# Fitting a nanobody to an Hpt domain

How does a binder grip a surface that is both oily and acidic? This helical site on an Hpt domain-containing protein from Alphaproteobacteria mixes leucines and phenylalanines, which favor burial, with glutamates and aspartates, which need water or polar partners.

Target sequence: MIHWQRVTELRGEVGAENFDDVVELFIEEVQEVLARLHDSPALGTLEQDLHFLKGGALSLGFNGFGDLCQAGERQSAAGQAAAVDIDAIIRAFETSRDAFQAGLADRL

Starting nanobody: EVQLVESGGGLVQPGRSLTLSCAASGFTGWLLLMGWYRQAPGKQRELVAAIWGGSISYADSVKGRFTISRDNAKNSIYLQMNSLRPEDTALYYCAALDASDYRFYWGQGTQVTVSS

This is the structural model for those sequences.
Amino acid sequence: MIHWQRVTELRGEVGAENFDDVVELFIEEVQEVLARLHDSPALGTLEQDLHFLKGGALSLGFNGFGDLCQAGERQSAAGQAAAVDIDAIIRAFETSRDAFQAGLADRL
Amino acid sequence: EVQLVESGGGLVQPGRSLTLSCAASGFTGWLLLMGWYRQAPGKQRELVAAIWGGSISYADSVKGRFTISRDNAKNSIYLQMNSLRPEDTALYYCAALDASDYRFYWGQGTQVTVSS
């Protein structure tokens, strides 16, 4: 679900004092994109949206969410964008966000 | 390997404006986050402004005075700094997160000095 080794690496790279701002920016952007996908899905751009979400997710160690984004990206690339389970991707993000926030106090 | 080159620093009087530029090259994927950090002598490096996709974040100390922008065609970001204050004096670094290797890269920095 969360790759805590990667989270620790990122924190060291950006500096501990800057880490919260970077994480907040990531979470805000994912929430904006997912809200758009839920409310006004555009199947023609779904592959690009999921590619973007995957990149951010894996960079911050949100590996479970990132893997679902990658699966949806592959479905979209194969002409199966309508079959992508957007609700499952949203739930995976919310679960990952909650696990990340709950684990942050113990791991950092 | 990603290279980030800052420019536009200098000595300016309080209340004046300055525009910083950062050009990125050498990346194999695409850059997820690009941003500006600064470090004053004896202080820790702090985030000034960053862009991630459509989202922008500013440090509280610069909100309303600084504007970050991104030109994807030139792989560049800019920091428009207005109403400069002596406390804005710092070495300003460009930073980027590369989606291909998930690493954070830093430029060499450009000095901004605001003195009365």
């Amino acid at each position: 679900m969360i790759h805590w080794q990667r989270v620790t690496e990122l924190r060291g790279e950006v500096g501990a004092e800057n880490f919260d701002d970077v994480v907040e920016l990531f979470i805000e952007e994912v929430q904006e994109v997912l809200a758009r996908l839920h409310d006004s899905p555009a199947l023609g751009t779904l592959e690009q949206d999921l590619h973007f979400l995957k990149g951010g997710a894996l960079s911050l160690g949100f590996n479970g969410f990132g893997d679902l984004c990658q699966a949806g990206e592959r479905q979209s690339a194969a002409g199966q964008a309508a079959a992508v389970d957007i609700d499952a991707i949203i739930r995976a993000f919310e679960t990952s966000r909650d696990a990340f926030q709950a684990g942050l106090a113990d791991r950092l | 390997e990603v290279q980030l080159v800052e420019s536009g620093g200098g000595l300016v009087q309080p209340g004046r404006s300055l525009t910083l530029s950062c050009a990125a090259s050498g990346f194999t994927g695409w850059l997820l986050l690009m941003g500006w950090y600064r470090q004053a002598p004896g202080k820790q490096r702090e985030l000034v402004a960053a862009i991630w996709g459509g989202s922008i974040s500013y440090a509280d100390s610069v909100k309303g005075r600084f504007t970050i922008s991104r030109d994807n065609a030139k792989n560049s970001i800019y920091l428009q700094m207005n109403s400069l204050r002596p406390e804005d004096t710092a070495l300003y670094y460009c930073a980027a997160l590369d989606a291909s290797d998930y690493r954070f890269y830093w430029g060499q920095g450009t000095q901004v000095t605001v003195s009365s």

All structures and binding effects here are computed, and none has been measured. Numbering is sequential along each chain. Mutations are always in the binder, whose recognition loops are CDR1, CDR2 and CDR3. Each design is built on and compared with the baseline, the best design so far.

## Aspartate in place of Gly29

Gly29 in CDR1 makes no steady target contact. What does an acidic side chain do here?

Result: Predicted affinity rises, and this becomes the baseline. Asp29 hydrogen-bonds to target His51, a likely source of the gain. Binder Tyr37 and Ser55 also gain hydrogen bonds.

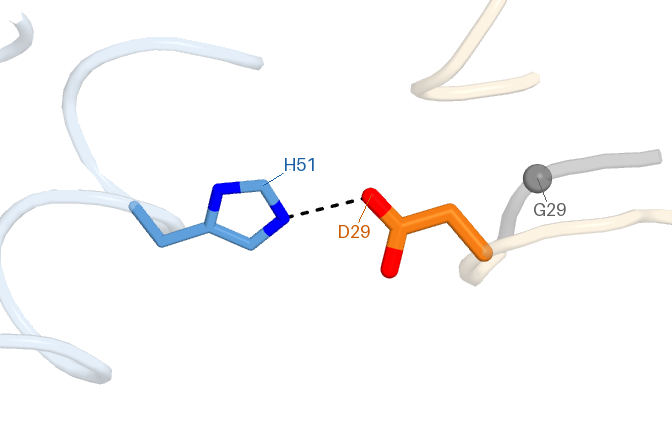
Aspartate (orange) in place of Gly29 (gray), with target His51 (blue). Dashes in these pictures mark polar contacts in a single prediction; the text goes by what most predictions agree on, which may be fewer bonds.

## Valine in place of Tyr102

Tyr102 in CDR3 lies against target Leu58 and Ser59, and its backbone hydrogen-bonds to target Arg6. How does the shorter valine compare?

Result: Predicted affinity falls. Valine touches Arg6 and Ser59 but loses the hydrogen bond and Leu58, suggesting that reach matters.

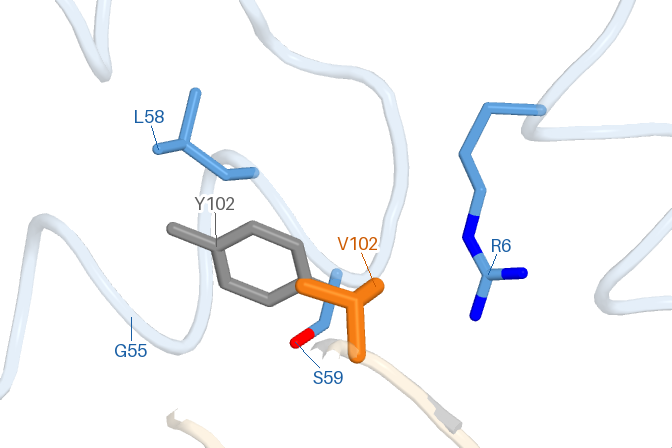
Valine in place of Tyr102, with target Arg6, Leu58 and Ser59.

## Asparagine in place of Asp29

Asp29 hydrogen-bonds to target His51. What happens with a similar shape but no charge?

Result: The mutation is computed to be unfavorable. Asparagine only grazes His51, so the carboxylate probably secures that bond.

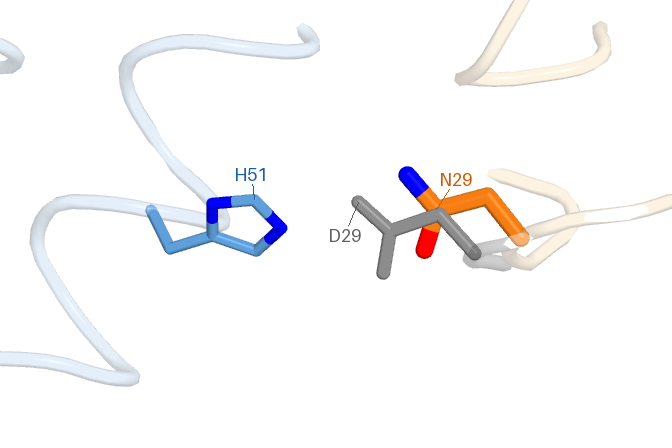
Asparagine in place of Asp29, with target His51.

## Valine in place of Ser55, phenylalanine in place of Ile56

In CDR2, Ser55 touches target Leu25, Glu28 and Glu29 and hydrogen-bonds to Glu29 and Glu32. Ile56 brushes Leu25. What does more nonpolar bulk do?

Result: Predicted affinity holds about level, and the baseline stays. Val55 keeps the packing without the hydrogen bonds, while Phe56 remains peripheral. Those bonds appear dispensable in this pairing.

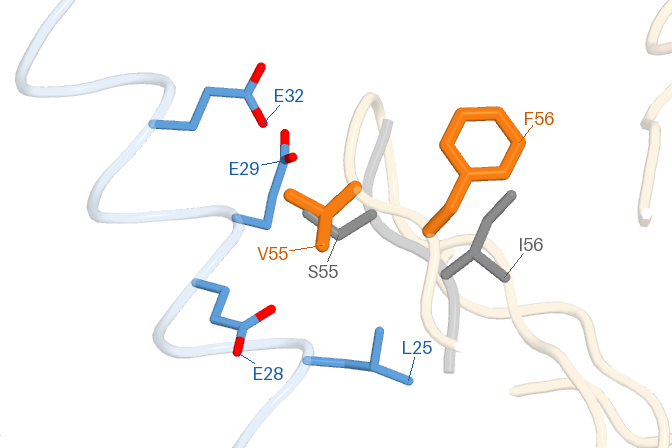
Valine and phenylalanine in place of Ser55 and Ile56, with target Leu25, Glu28, Glu29 and Glu32.

## Isoleucine in place of Leu33

Leu33 in CDR1 skims target Val22 and Leu25. Does moving its branch matter?

Result: The change is computed to be roughly neutral and is not kept. Ile33 settles against Leu25 while binder Leu32, Trp52 and Ser57 shed contacts, perhaps an even trade.

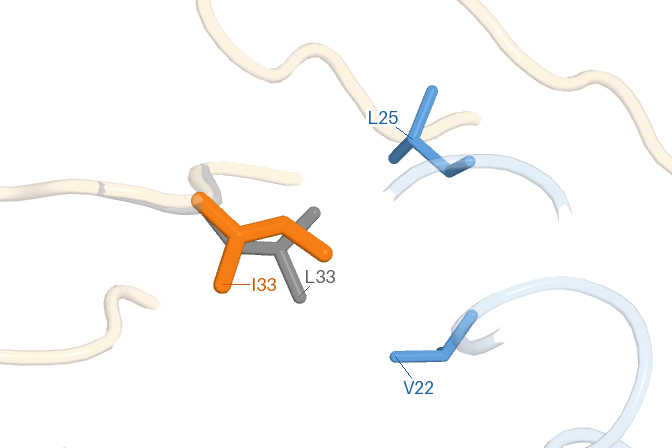
Isoleucine in place of Leu33, with target Val22 and Leu25.

## Tryptophan in place of Ser55, methionine in place of Tyr102

Ser55 bonds to target Glu29 and Glu32, and Tyr102 covers target Leu58 and Ser59. How do a large ring and a flexible chain fare?

Result: Predicted affinity falls sharply. No reliable bound arrangement emerges, so contacts cannot explain the loss or assign it to either mutation.

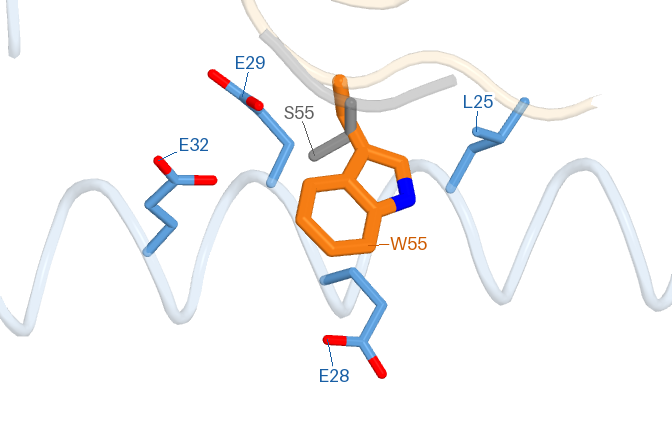
Tryptophan in place of Ser55, with target Leu25, Glu28, Glu29 and Glu32.

## Histidine in place of Asp29, tryptophan in place of Tyr102

Asp29 engages target His51, while Tyr102 meets target Arg6, Leu58 and Ser59. What do new rings at both positions bring?

Result: The pair is computed to be strongly unfavorable. The binder cannot be placed confidently, leaving the cause unresolved.

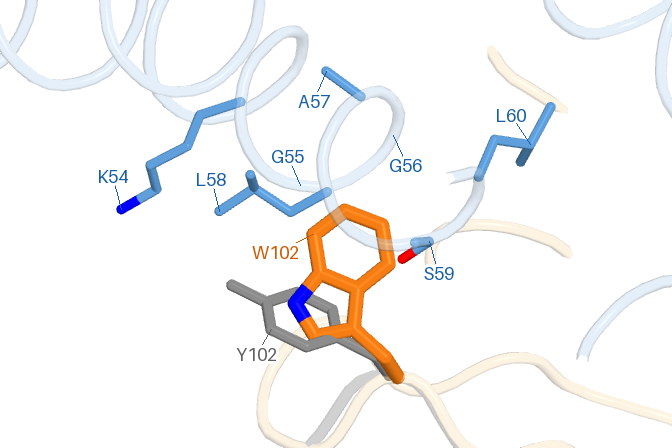
Tryptophan in place of Tyr102, laid onto the earlier design's pose, with target Lys54 through Leu60.

## Isoleucine in place of Trp30, lysine in place of Ser57

Trp30 in CDR1 rests on target His51 and Phe52, and Ser57 in CDR2 on target Leu25. What follows from shrinking one and charging the other?

Result: Predicted affinity rises greatly, and both mutations enter the baseline. Ile30 makes only glancing contact, while Lys57 forms salt bridges with target Asp21 and Glu24. Charge pairing is a plausible explanation, though neither mutation is tested alone.

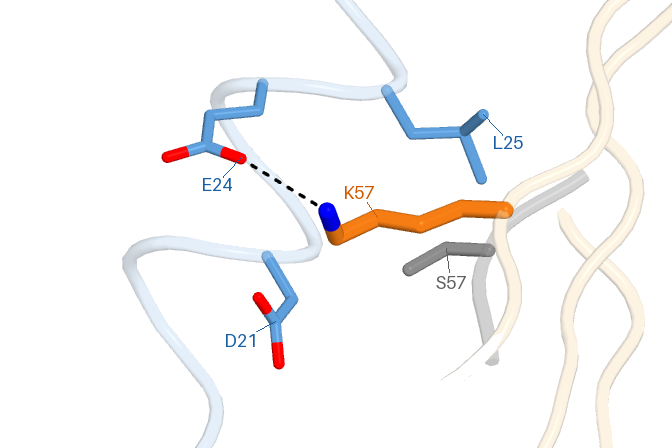
Lysine in place of Ser57, with target Asp21, Glu24 and Leu25.

## Lysine in place of Gly53, tyrosine in place of Arg103

Gly53 in CDR2 brushes target Glu29 and Phe52, and Arg103 in CDR3 forms a salt bridge with target Glu13. What if the positive charge switches loops?

Result: Predicted affinity falls steeply. Lys53 pairs with target Asp49 but sits near target Arg36, and Tyr103 loses the Glu13 bridge. Repulsion, the lost bridge or both may be responsible.

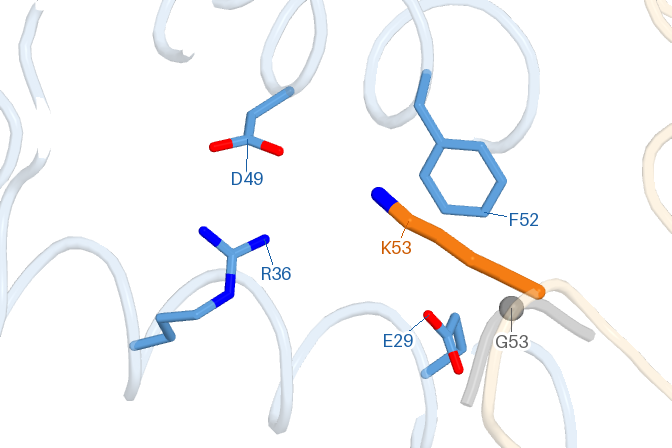
Lysine in place of Gly53, with target Glu29, Arg36, Asp49 and Phe52.

## Valine in place of both Leu32 and Ile56

Leu32 in CDR1 contacts target Phe52 and Gly55, while Ile56 skims target Leu25 and Glu28. What does trimming both do?

Result: The design is computed to be unfavorable. Val32 keeps Phe52 but shifts to target Gly56, and binder Leu33 loses Leu25. Looser packing may account for it.

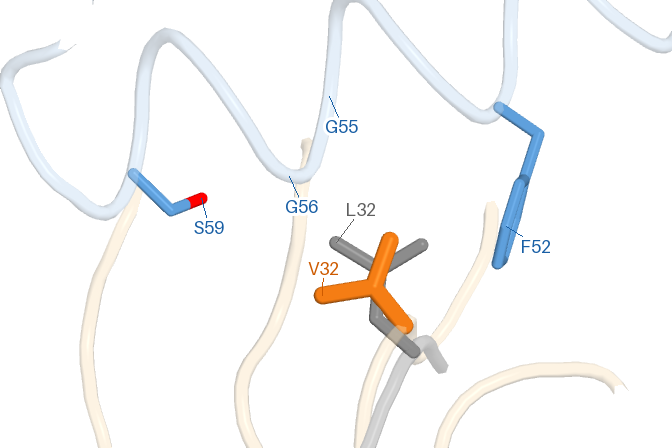
Valine in place of Leu32, with target Phe52, Gly55 and Gly56.

## Arginine in place of Tyr102

Tyr102 still lies along target Leu58 and Ser59, its backbone bonded to target Arg6. How does a long, positive side chain compare?

Result: Predicted affinity rises, and Arg102 joins the baseline. The contacts are unchanged and do not explain the gain. Arginine may preserve the reach valine lacks while complementing the target's overall negative charge.

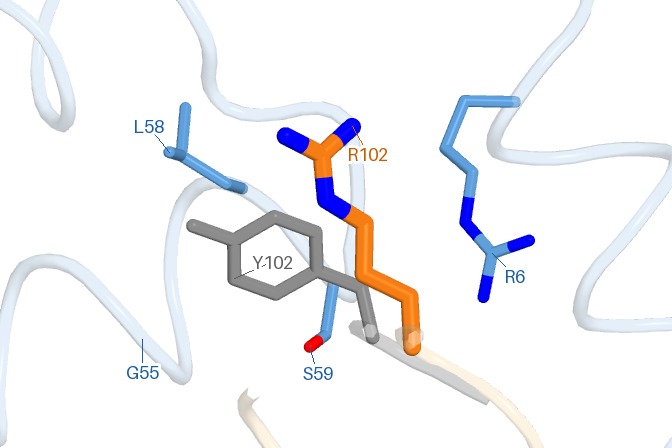
Arginine in place of Tyr102, with target Arg6, Leu58 and Ser59.

## Valine in place of Ile30, proline in place of Phe104

Ile30 now rests on target Phe52, and Phe104 in CDR3 on target Val14. What happens with smaller residues at both?

Result: Together they are computed to be highly unfavorable. Val30 loses steady contact, while Pro104 touches target Glu13 and Val14. Lost packing or proline's constraint on the loop could contribute.

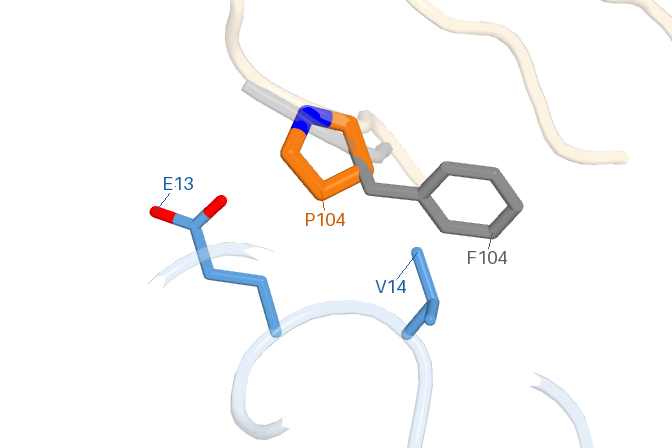
Proline in place of Phe104, with target Glu13 and Val14.

## Serine in place of Asp29, phenylalanine in place of Leu32

Asp29 holds target His51, and Leu32 meets target Phe52 and Gly55. How do a hydroxyl and a ring serve instead?

Result: Predicted affinity falls. Phe32 adds contact with target Gly56, but Ser29 lets go of His51, plausibly the costlier change.

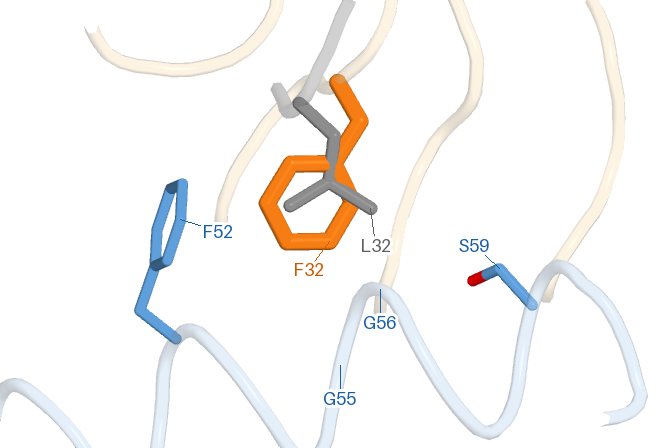
Phenylalanine in place of Leu32, with target Phe52, Gly55 and Gly56.

## Proline in place of Asp29

Asp29 both leans on and hydrogen-bonds to target His51. What does a rigid residue do here?

Result: There is a large fall in predicted affinity. Pro29 has no steady target contact, and binder Trp52 loses target Phe52. Beyond removing the bond, proline may distort CDR1.

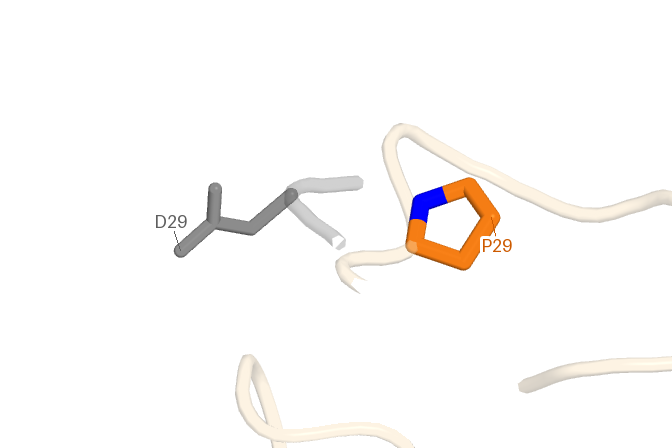
Proline in place of Asp29, with the old binder laid onto the new pose and no target residue close enough to draw.

## Glutamine in place of Asp29, asparagine in place of Trp52

Asp29 bonds to target His51, while Trp52 in CDR2 spans target Leu25, Phe26, Glu29, Phe52, Gly56 and Leu60. How do neutral amides compare?

Result: The combination is computed to be unfavorable. Gln29 hardly reaches His51, and Asn52 retains only Leu25. Either loss could matter.

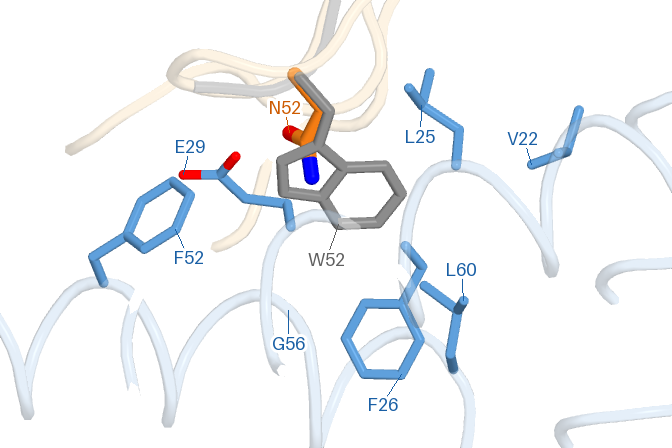
Asparagine in place of Trp52, with target Leu25, Phe26, Phe52 and Leu60.

## Arginine in place of Trp52

Trp52 covers a largely nonpolar target patch bordered by glutamates. Does a positive charge suit it?

Result: Predicted affinity falls, despite salt bridges from Arg52 to target Glu28 and Glu32. The nonpolar contacts disappear, as does binder Gly54's backbone bond to target Glu29. The new charge pairs apparently cannot repay those losses.

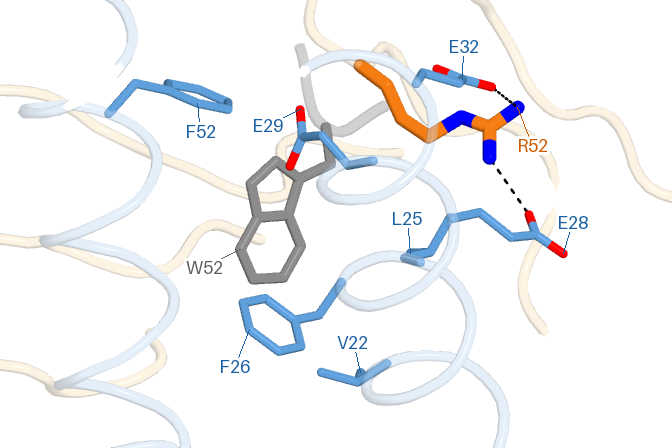
Arginine in place of Trp52, with target Leu25, Phe26, Glu28, Glu29 and Glu32.

## Isoleucine in place of Thr28

Thr28 in CDR1 has no lasting target contact. Does making it nonpolar matter?

Result: The mutation is computed to be unfavorable. Ile28 also stays clear of the target. Nearby packing shifts, but the contacts offer no clear explanation.

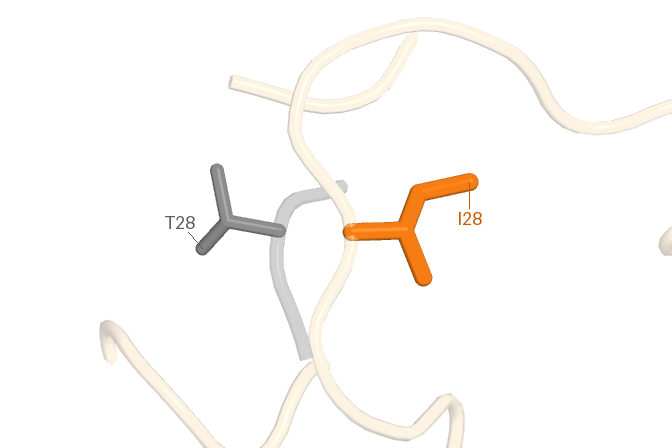
Isoleucine in place of Thr28, with no target residue close enough to draw.

## What this target wants

The best design carries aspartate in place of Gly29, isoleucine in place of Trp30, lysine in place of Ser57 and arginine in place of Tyr102. Its predicted affinity is far above the starting nanobody's, and its interface is modelled confidently.

Final sequence: EVQLVESGGGLVQPGRSLTLSCAASGFTDILLLMGWYRQAPGKQRELVAAIWGGSIKYADSVKGRFTISRDNAKNSIYLQMNSLRPEDTALYYCAALDASDRRFYWGQGTQVTVSS

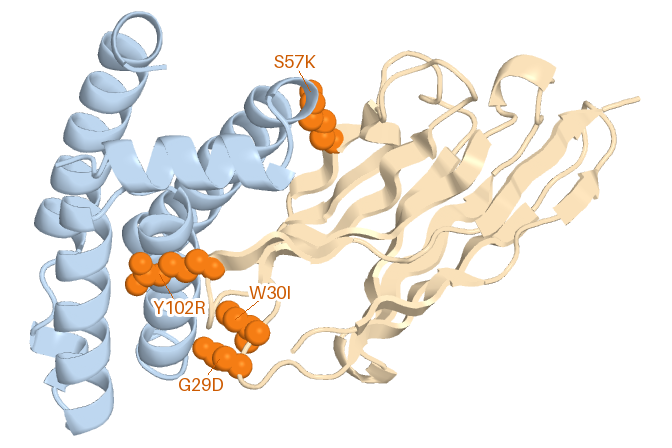
The final complex, with the target pale blue, the binder pale orange and the mutated side chains as orange spheres.

The predictions favor a nonpolar center, with binder Trp52 over target Leu25, Phe26, Phe52 and Leu60, supported by binder Ile30, Leu32 and Leu33. Around it, they favor aspartate at binder position 29 for target His51 and a long side chain at 102 along target Leu58 and Ser59, with arginine the best tried. Lysine at 57, favored together with Ile30, meets target Asp21 and Glu24.

They argue against replacing binder Asp29 or Trp52, shortening position 102 to valine, or putting isoleucine at 28. Lysine at 53 and proline at 104 are suspect, though each appears only alongside another mutation. Added positive charge seems most useful where it preserves the nonpolar packing.